Designing a minibinder for a bacterial ArsC family transcriptional regulator

The binder covers a surface of loops and adjoining helices on the target, a bacterial ArsC family transcriptional regulator. This surface is rich in arginine and lysine, with serine, threonine and exposed backbone groups among them. All structures and binding effects described here come from computation, and none has been measured.

Target sequence: MKLYQYPKCSTCRNAVKFLRAHTVEFQSIDITLQPPTVDELRTMLAAYGGEIGRLFNRSGVRYRELKLKDSLPTMSEAEALALLASDGKLIKRPFLVGTTGPSLVGFKADEWQAVV

Starting binder, 93 residues: MTLKEFLKKILLELIYGEPEEDEYEENVDGYEVEVSLDGNKAYVDIDGVQFIIEVVYDNDFIIIVEEDKGDYKKYYKIIEKFAKERNIKLIKV

In silico complex, binder last:
């Protein structure tokens, strides 16, 4: 499994602690240095029923600066995926790319039981 | 943790902290809350309602900037009580 995470994110730290407490092997990647690929983002979007807004860091400074709450509803899926892939500050984290389990964004212990 | 306790934590981090963490996400009291801290500002999203809390520590002010149409009364009450207890002036924009 790959875990795209941000080291100063409290939710990401909790996700790392959770995976390690359950002896789950994963590769940790700093999402701000190396964002998920477009293909990884597309797979995640499908896991969330095409709800592209679920993939965005809505509290993020870049999200607010770009006024994405207003512009995202009129943006094509391809444009939104390209935008996410271009700037890891925009991507919701932690971002877990599953291999044998589900792909997940945002840490919720109940949901993450499915990967342990 | 309650929404009140969570917002107080964020306010304390803005006023007194050099926090090791600058992004938070919690589900508290049935609210989905996301916060990013950047310098003296907290960028807040509560169930899709967005606002910014800015603390001007040298002047002992808290500024709230509404980014969305929404009902902010509950959040204002919490922040206002926090500010009053500490003799901080609250400004709404």
């Amino acid at each position: 499994m790959k875990l795209y995470q941000y080291p100063k994110c409290s939710t990401c730290r909790n996700a790392v602690k959770f995976l390690r407490a359950h002896t789950v092997e994963f590769q940790s990647i700093d999402i701000t240095l190396q964002p998920p690929t477009v293909d990884e983002l597309r797979t995640m979007l499908a896991a969330y029923g095409g709800e592209i807004g679920r993939l965005f860091n809505r509290s993020g400074v870049r999200y607010r600066e770009l006024k994405l709450k207003d512009s995202l509803p009129t943006m094509s899926e391809a444009e939104a995926l390209a935008l996410l892939a271009s700037d890891g500050k925009l991507i919701k984290r932690p971002f877990l790319v599953g291999t044998t389990g589900p792909s997940l964004v945002g840490f919720k212990a109940d949901e993450w039981q499915a990967v342990v | 943790m309650t929404l009140k306790e969570f917002l107080k934590k964020i306010l304390l981090e803005l006023i007194y902290g050099e926090p090791e963490e600058d992004e938070y996400e919690e589900n508290v009291d049935g609210y989905e809350v996301e916060v990013s801290l950047d310098g003296n500002k907290a960028y807040v999203d509560i169930d899709g309602v967005q606002f910014i809390i800015e603390v001007v520590y040298d002047n002992d002010f808290i500024i709230i900037v509404e980014e969305d149409k929404g009902d902010y009364k509950k959040y204002y009450k919490i922040i206002e009580k926090f500010a009053k207890e500490r003799n901080i002036k609250l400004i709404k924009v």

Each mutant is made from the incumbent, the best design so far, and compared with it. Replacements are always in the binder.

1. What happens when Glu25 goes to Asn and Asn27 to Asp in the first strand, along with Asp45 to Tyr in the third? Computed binding goes up, and this mutant becomes the incumbent. Asn25 gives up a salt bridge to target Lys92 but still lies against it, and gains hydrogen bonds with the target backbone at Arg93 and Phe107. Asp27 now meets target Lys108, while Tyr45 swaps a salt bridge to target Arg58 for a hydrogen bond. The shorter Asn25 may let the strand settle closer, though the three replacements share the credit.

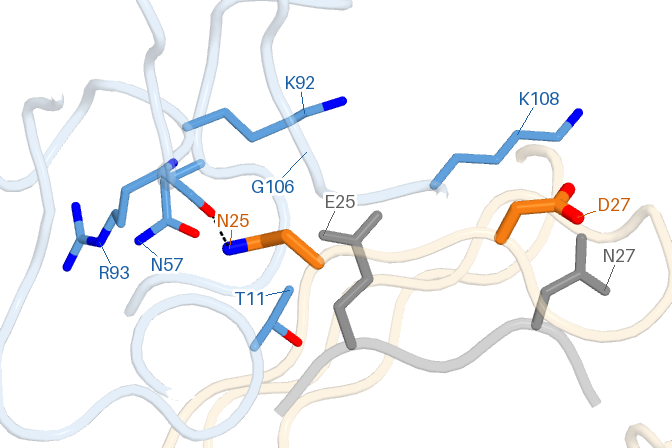
Glu25 to Asn and Asn27 to Asp near target Lys92, Arg93 and Lys108, with old side chains gray, new ones orange and target residues blue. Here and below, any dashes link polar atoms that lie close in one sampled model; only those that persist from model to model count as bonds in the text.

2. How does the first strand take Glu21 to Ile, Asp22 to Trp and Glu23 to Ser? Predicted affinity decreases sharply, and the mutant cannot be placed reliably on the target. In the incumbent, Glu21 hydrogen-bonds to target Tyr6, while Asp22 and Glu23 pair with target Arg13 and Arg93. Stripping these acids from a basic site probably removes an anchor.

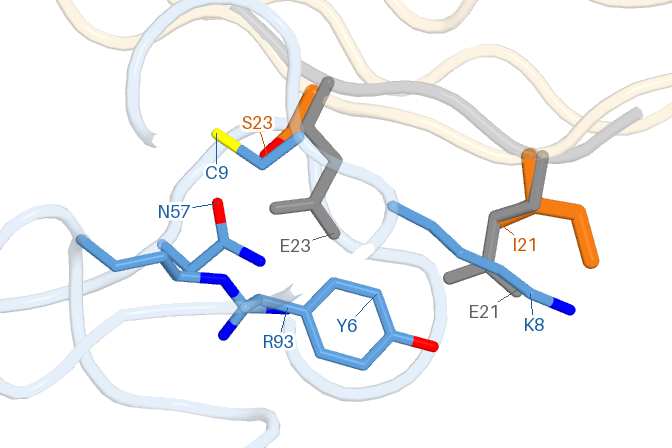
Glu23 to Ser and Glu21 to Ile, laid onto the incumbent's pose near target Tyr6, Lys8 and Arg93.

3. What about Glu21 to Asn, Tyr24 to Phe and Asn25 to His? This mutant is predicted to bind worse. Position 21 shifts from target Tyr6 and Lys8 to Ser10 and Arg13, and binder Asp22 loses its bonds to the latter pair. Phe24 rests on target Ser10 as the tyrosine did. His25 bonds to target Asn57 but forfeits the backbone links to Arg93 and Phe107, so the cost may arise at either end of this stretch.

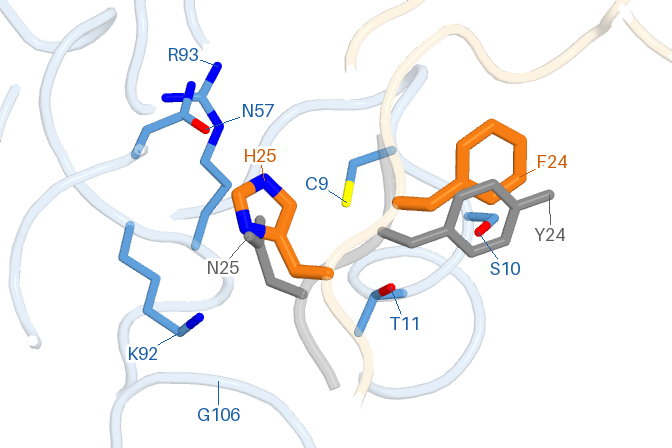
Asn25 to His and Tyr24 to Phe beside target Ser10, Thr11 and Asn57.

4. What follows from Asp22 to Ala with Glu23 to Ala? Computed binding goes down steeply, leaving no trustworthy model of the complex. Alanine cannot supply the salt bridges to target Arg13 and Arg93. Since it adds no bulk, the missing acidic side chains are a likelier cause than crowding.

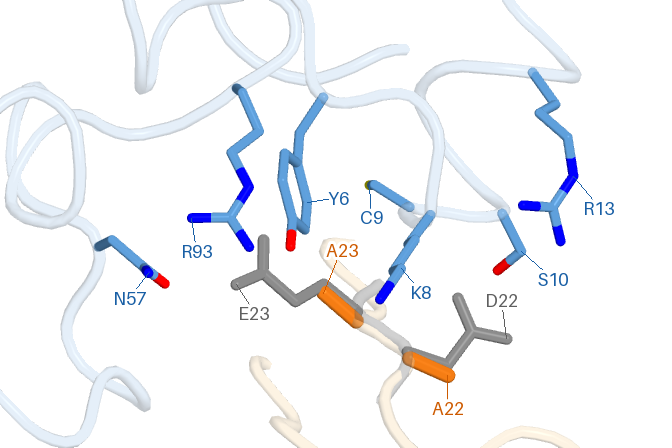
Asp22 to Ala and Glu23 to Ala with target Ser10, Arg13 and Arg93.

5. How does the binder fare with Tyr43 to Gln in the third strand and Asp68 to Lys in the fifth? The pair is computed to be strongly unfavorable, and its bound position is uncertain. Tyr43 had leaned on target Arg64, and Asp68 had grazed target Lys69. Losing the ring, setting lysine beside lysine, or both could be responsible.

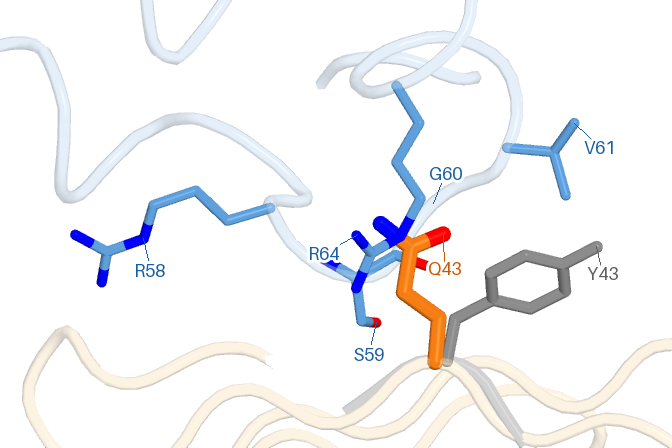
Tyr43 to Gln, laid onto the incumbent's pose near target Ser59, Val61 and Arg64.

6. What do Asp22 to His and, in the fifth strand, Glu66 to Trp do? They are predicted to impair binding severely. His22 only brushes target Lys8 and Ser10, where aspartate had bonded to Ser10 and Arg13. Trp66 loses the glutamate's salt bridge to target Arg64 and its backbone hydrogen bond to Lys69. Each replacement takes an acidic partner from an arginine, which plausibly explains the drop.

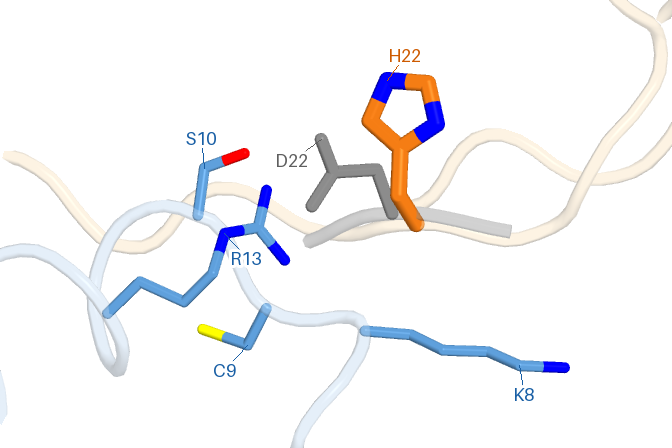
Asp22 to His among target Lys8, Ser10 and Arg13.

7. And if the replacements are Asp22 to Glu and Glu66 to Gln? Predicted affinity again decreases greatly. Glu22 keeps its links to target Arg13 and the Ser10 backbone but misses the serine's side chain, while Gln66 makes no lasting contact. Retaining the charge at 22 does not rescue this pair: length may matter there, or charge at 66, or both.

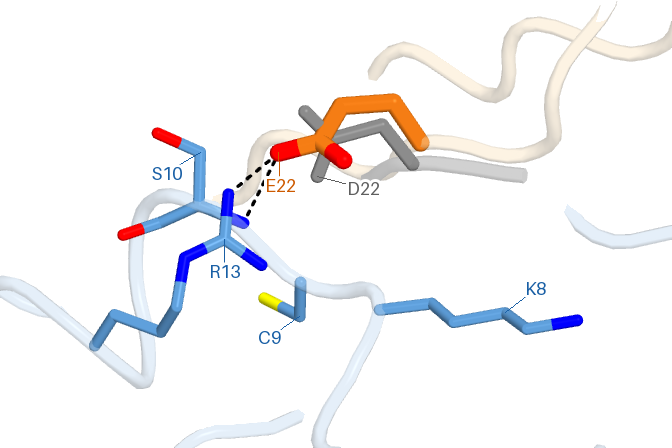
Asp22 to Glu next to target Ser10 and Arg13.

8. What comes of Asp38 to Val in the second strand and Ile63 to Leu in the fifth? The mutant is predicted to bind better, and both replacements carry forward. Val38 lightly touches target Val61, a nonpolar neighbor that aspartate did not steadily engage. Position 63 has no stable target contact before or after, so the contacts explain little of the gain.

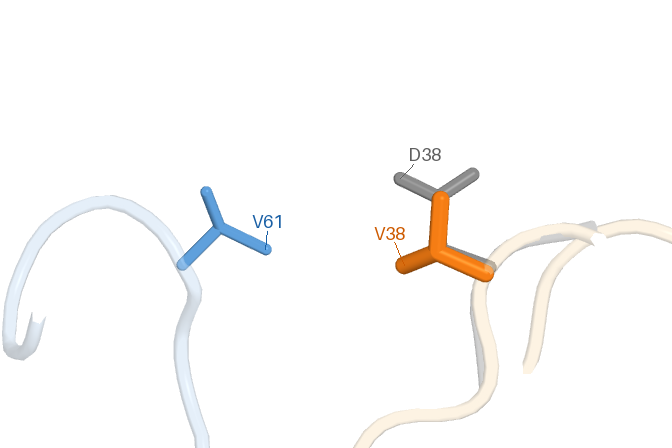
Asp38 to Val beside target Val61.

9. Where do Asn25 to Gly and Asp27 to Thr lead? Computed binding goes down a long way. Gly25 keeps the backbone bond to target Thr11 but lets go of Lys92, Arg93 and Phe107. Thr27 loses the backbone pairing that Asp27 now makes with target Phe107, and scarcely reaches Lys108. Even backbone bonds seem to depend on side chains holding the strand in place.

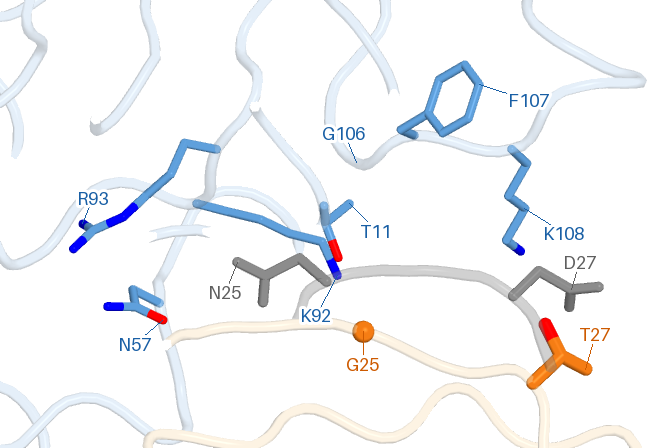
Asn25 to Gly and Asp27 to Thr with target Arg93, Phe107 and Lys108.

10. What is the effect of Val35 to Gln in the second strand and Phe51 to Glu in the fourth? It is computed to be highly unfavorable. Position 35 turns a glancing contact with target Ser59 into a backbone hydrogen bond, and neither residue at 51 steadily touches the target. These contacts do not explain the result. Charge in place of phenylalanine may disturb the binder's fold, which would fit Asp27 losing its pairing with target Phe107.

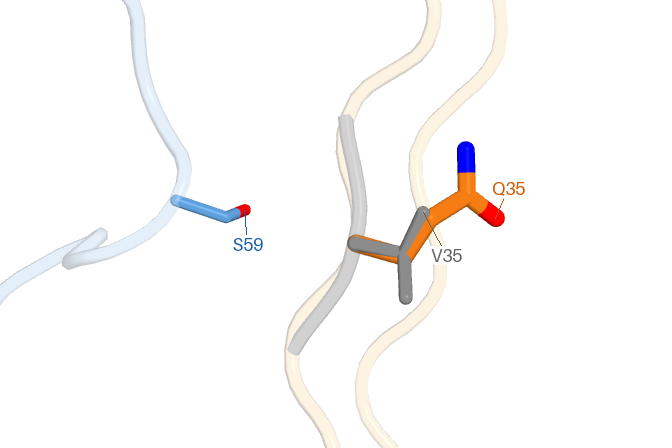
Val35 to Gln near target Ser59.

11. How do Glu26 to Tyr and Ser36 to Asn play out? The mutant is predicted to bind far worse, with no dependable bound arrangement. Glu26 had hydrogen-bonded to target Thr11, and Ser36, in the second strand, to both the backbone and side chain of target Ser59. Either larger residue might disrupt these close polar contacts.

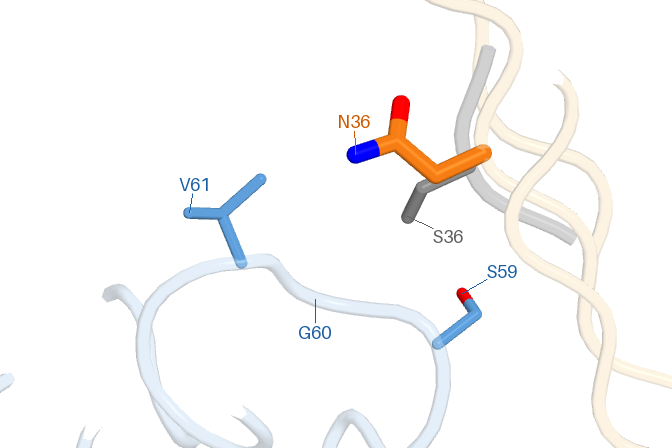
Ser36 to Asn, laid onto the incumbent's pose beside target Ser59, Gly60 and Val61.

12. What about Ser36 to Thr, with Ile52 to Val in the fourth strand? Predicted affinity increases, making this the new incumbent. Threonine retains a hydroxyl and all of serine's bonds to target Ser59, while Val52 comes just within reach of target Arg64. Threonine's preference for strands may steady the site, although its effect cannot be separated from that of Val52.

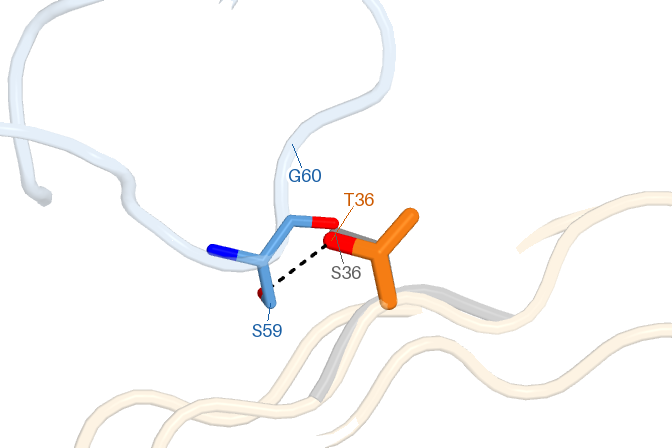
Ser36 to Thr with target Ser59 and Gly60.

13. What changes with Gln50 to Trp in the fourth strand, plus Asp58 to Glu and Asp60 to Glu in a loop? Computed binding stays about level, and the incumbent remains. Gln50 had only skimmed target Lys69, whereas Trp50 lies against Arg58, Tyr63 and Lys69 and bonds to the Arg58 backbone. The loop positions stay off the interface. Binder Asp68 cedes its salt bridges with target Arg64 and Lys69 to binder Glu66 and Glu67. A larger contact area need not raise predicted affinity.

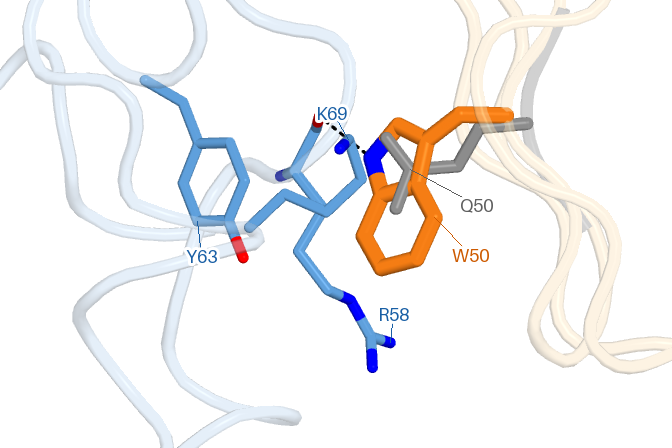
Gln50 to Trp among target Arg58, Tyr63 and Lys69.

14. How does the design respond to Glu34 to Met in the second strand and Lys81 to Glu in a helix? The pair is predicted to impair binding. Met34 still lies against target Arg58 and Lys92 but loses the salt bridges to both and a hydrogen bond to the Arg58 backbone. Position 81 has no steady target contact either way, so the missing charge at 34 is the likelier cause.

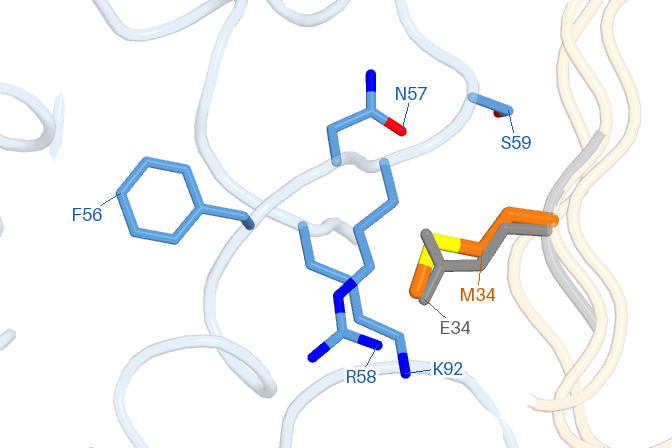
Glu34 to Met near target Asn57, Arg58 and Lys92.

15. What results from Asp27 to Leu and, in the second strand, Glu32 to Asn? Computed binding goes down. Leu27 preserves the contacts with target Phe107 and Lys108. Asn32 exchanges salt bridges to target Arg54, Arg58 and Lys92 for a hydrogen bond to Lys108, suggesting that a neutral amide serves this basic cluster less well.

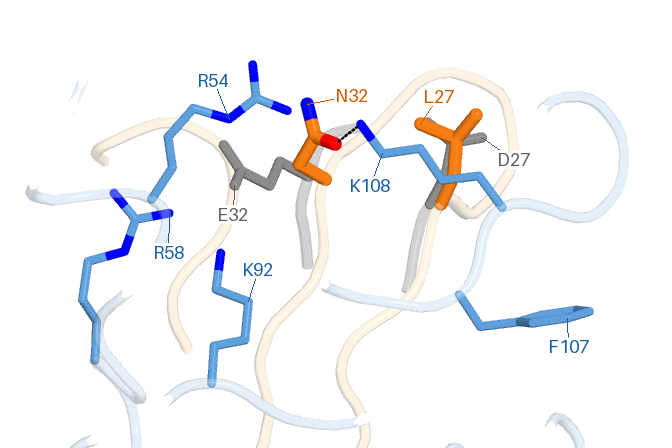
Glu32 to Asn and Asp27 to Leu with target Arg54, Arg58, Lys92 and Lys108.

16. What if Glu23 goes to Tyr, Asn25 to Glu and Glu34 to Ser? Predicted affinity decreases markedly. Tyr23 keeps the backbone pairing with target Lys8 and Ser10 but loses the salt bridge to Arg93. Glu25 pairs with target Lys92 while dropping the bonds to Arg93 and Phe107. Ser34 bonds to target Ser59 instead of bridging Arg58 and Lys92. The new contacts apparently cannot repay these combined losses.

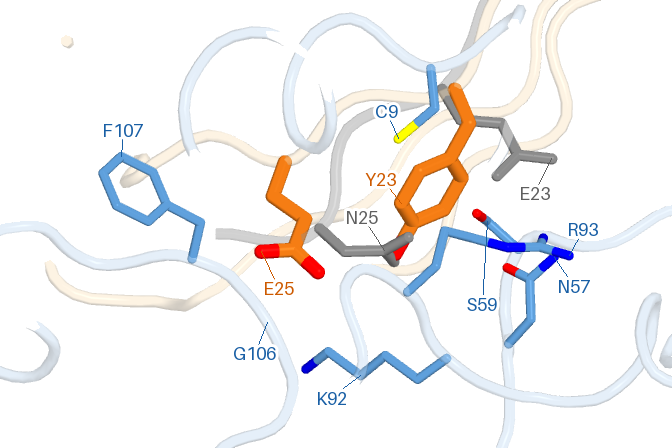
Glu23 to Tyr and Asn25 to Glu beside target Lys92, Arg93 and Phe107.

The best design overall is mutant 12, which is predicted to bind far better than the start and has a confidently modelled interface. It carries Glu25 to Asn, Asn27 to Asp, Ser36 to Thr, Asp38 to Val, Asp45 to Tyr, Ile52 to Val and Ile63 to Leu.

Final sequence: MTLKEFLKKILLELIYGEPEEDEYNEDVDGYEVEVTLVGNKAYVYIDGVQFVIEVVYDNDFILIVEEDKGDYKKYYKIIEKFAKERNIKLIKV

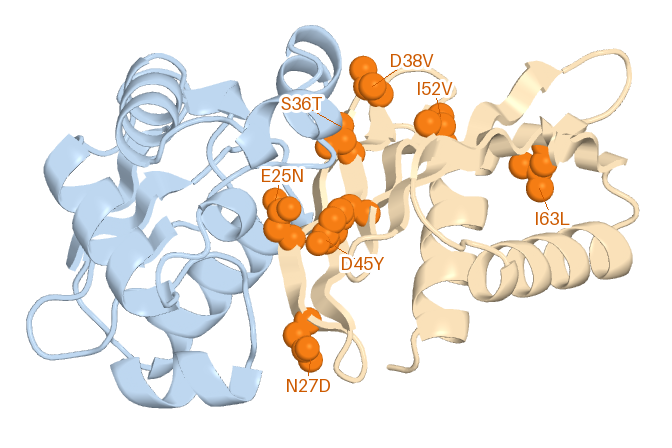
The final complex, with the target pale blue, the binder pale orange and side chains that differ from the start as orange spheres.

The predictions favor a binder whose first strand pairs with the target backbone at Lys8, Ser10 and Phe107, with acids facing the surrounding positive charges. Binder Asp22 meets target Arg13, Glu23 meets Arg93, Glu32 and Glu34 share Arg58 and Lys92, and a fifth-strand acid, here Asp68, serves Arg64 and Lys69. Compact polar side chains suit the close contacts, with Asn25 at the target's Arg93 backbone and Thr36 at its Ser59. Binder Tyr43 and Tyr45 offer flat rings to target Arg64 and Arg58.

The predictions disfavor neutralizing these acids, replacing Asn25 with glycine, histidine or glutamate, and putting a charge in place of binder Phe51. Because every mutant combines replacements, each of these single-position preferences remains an inference.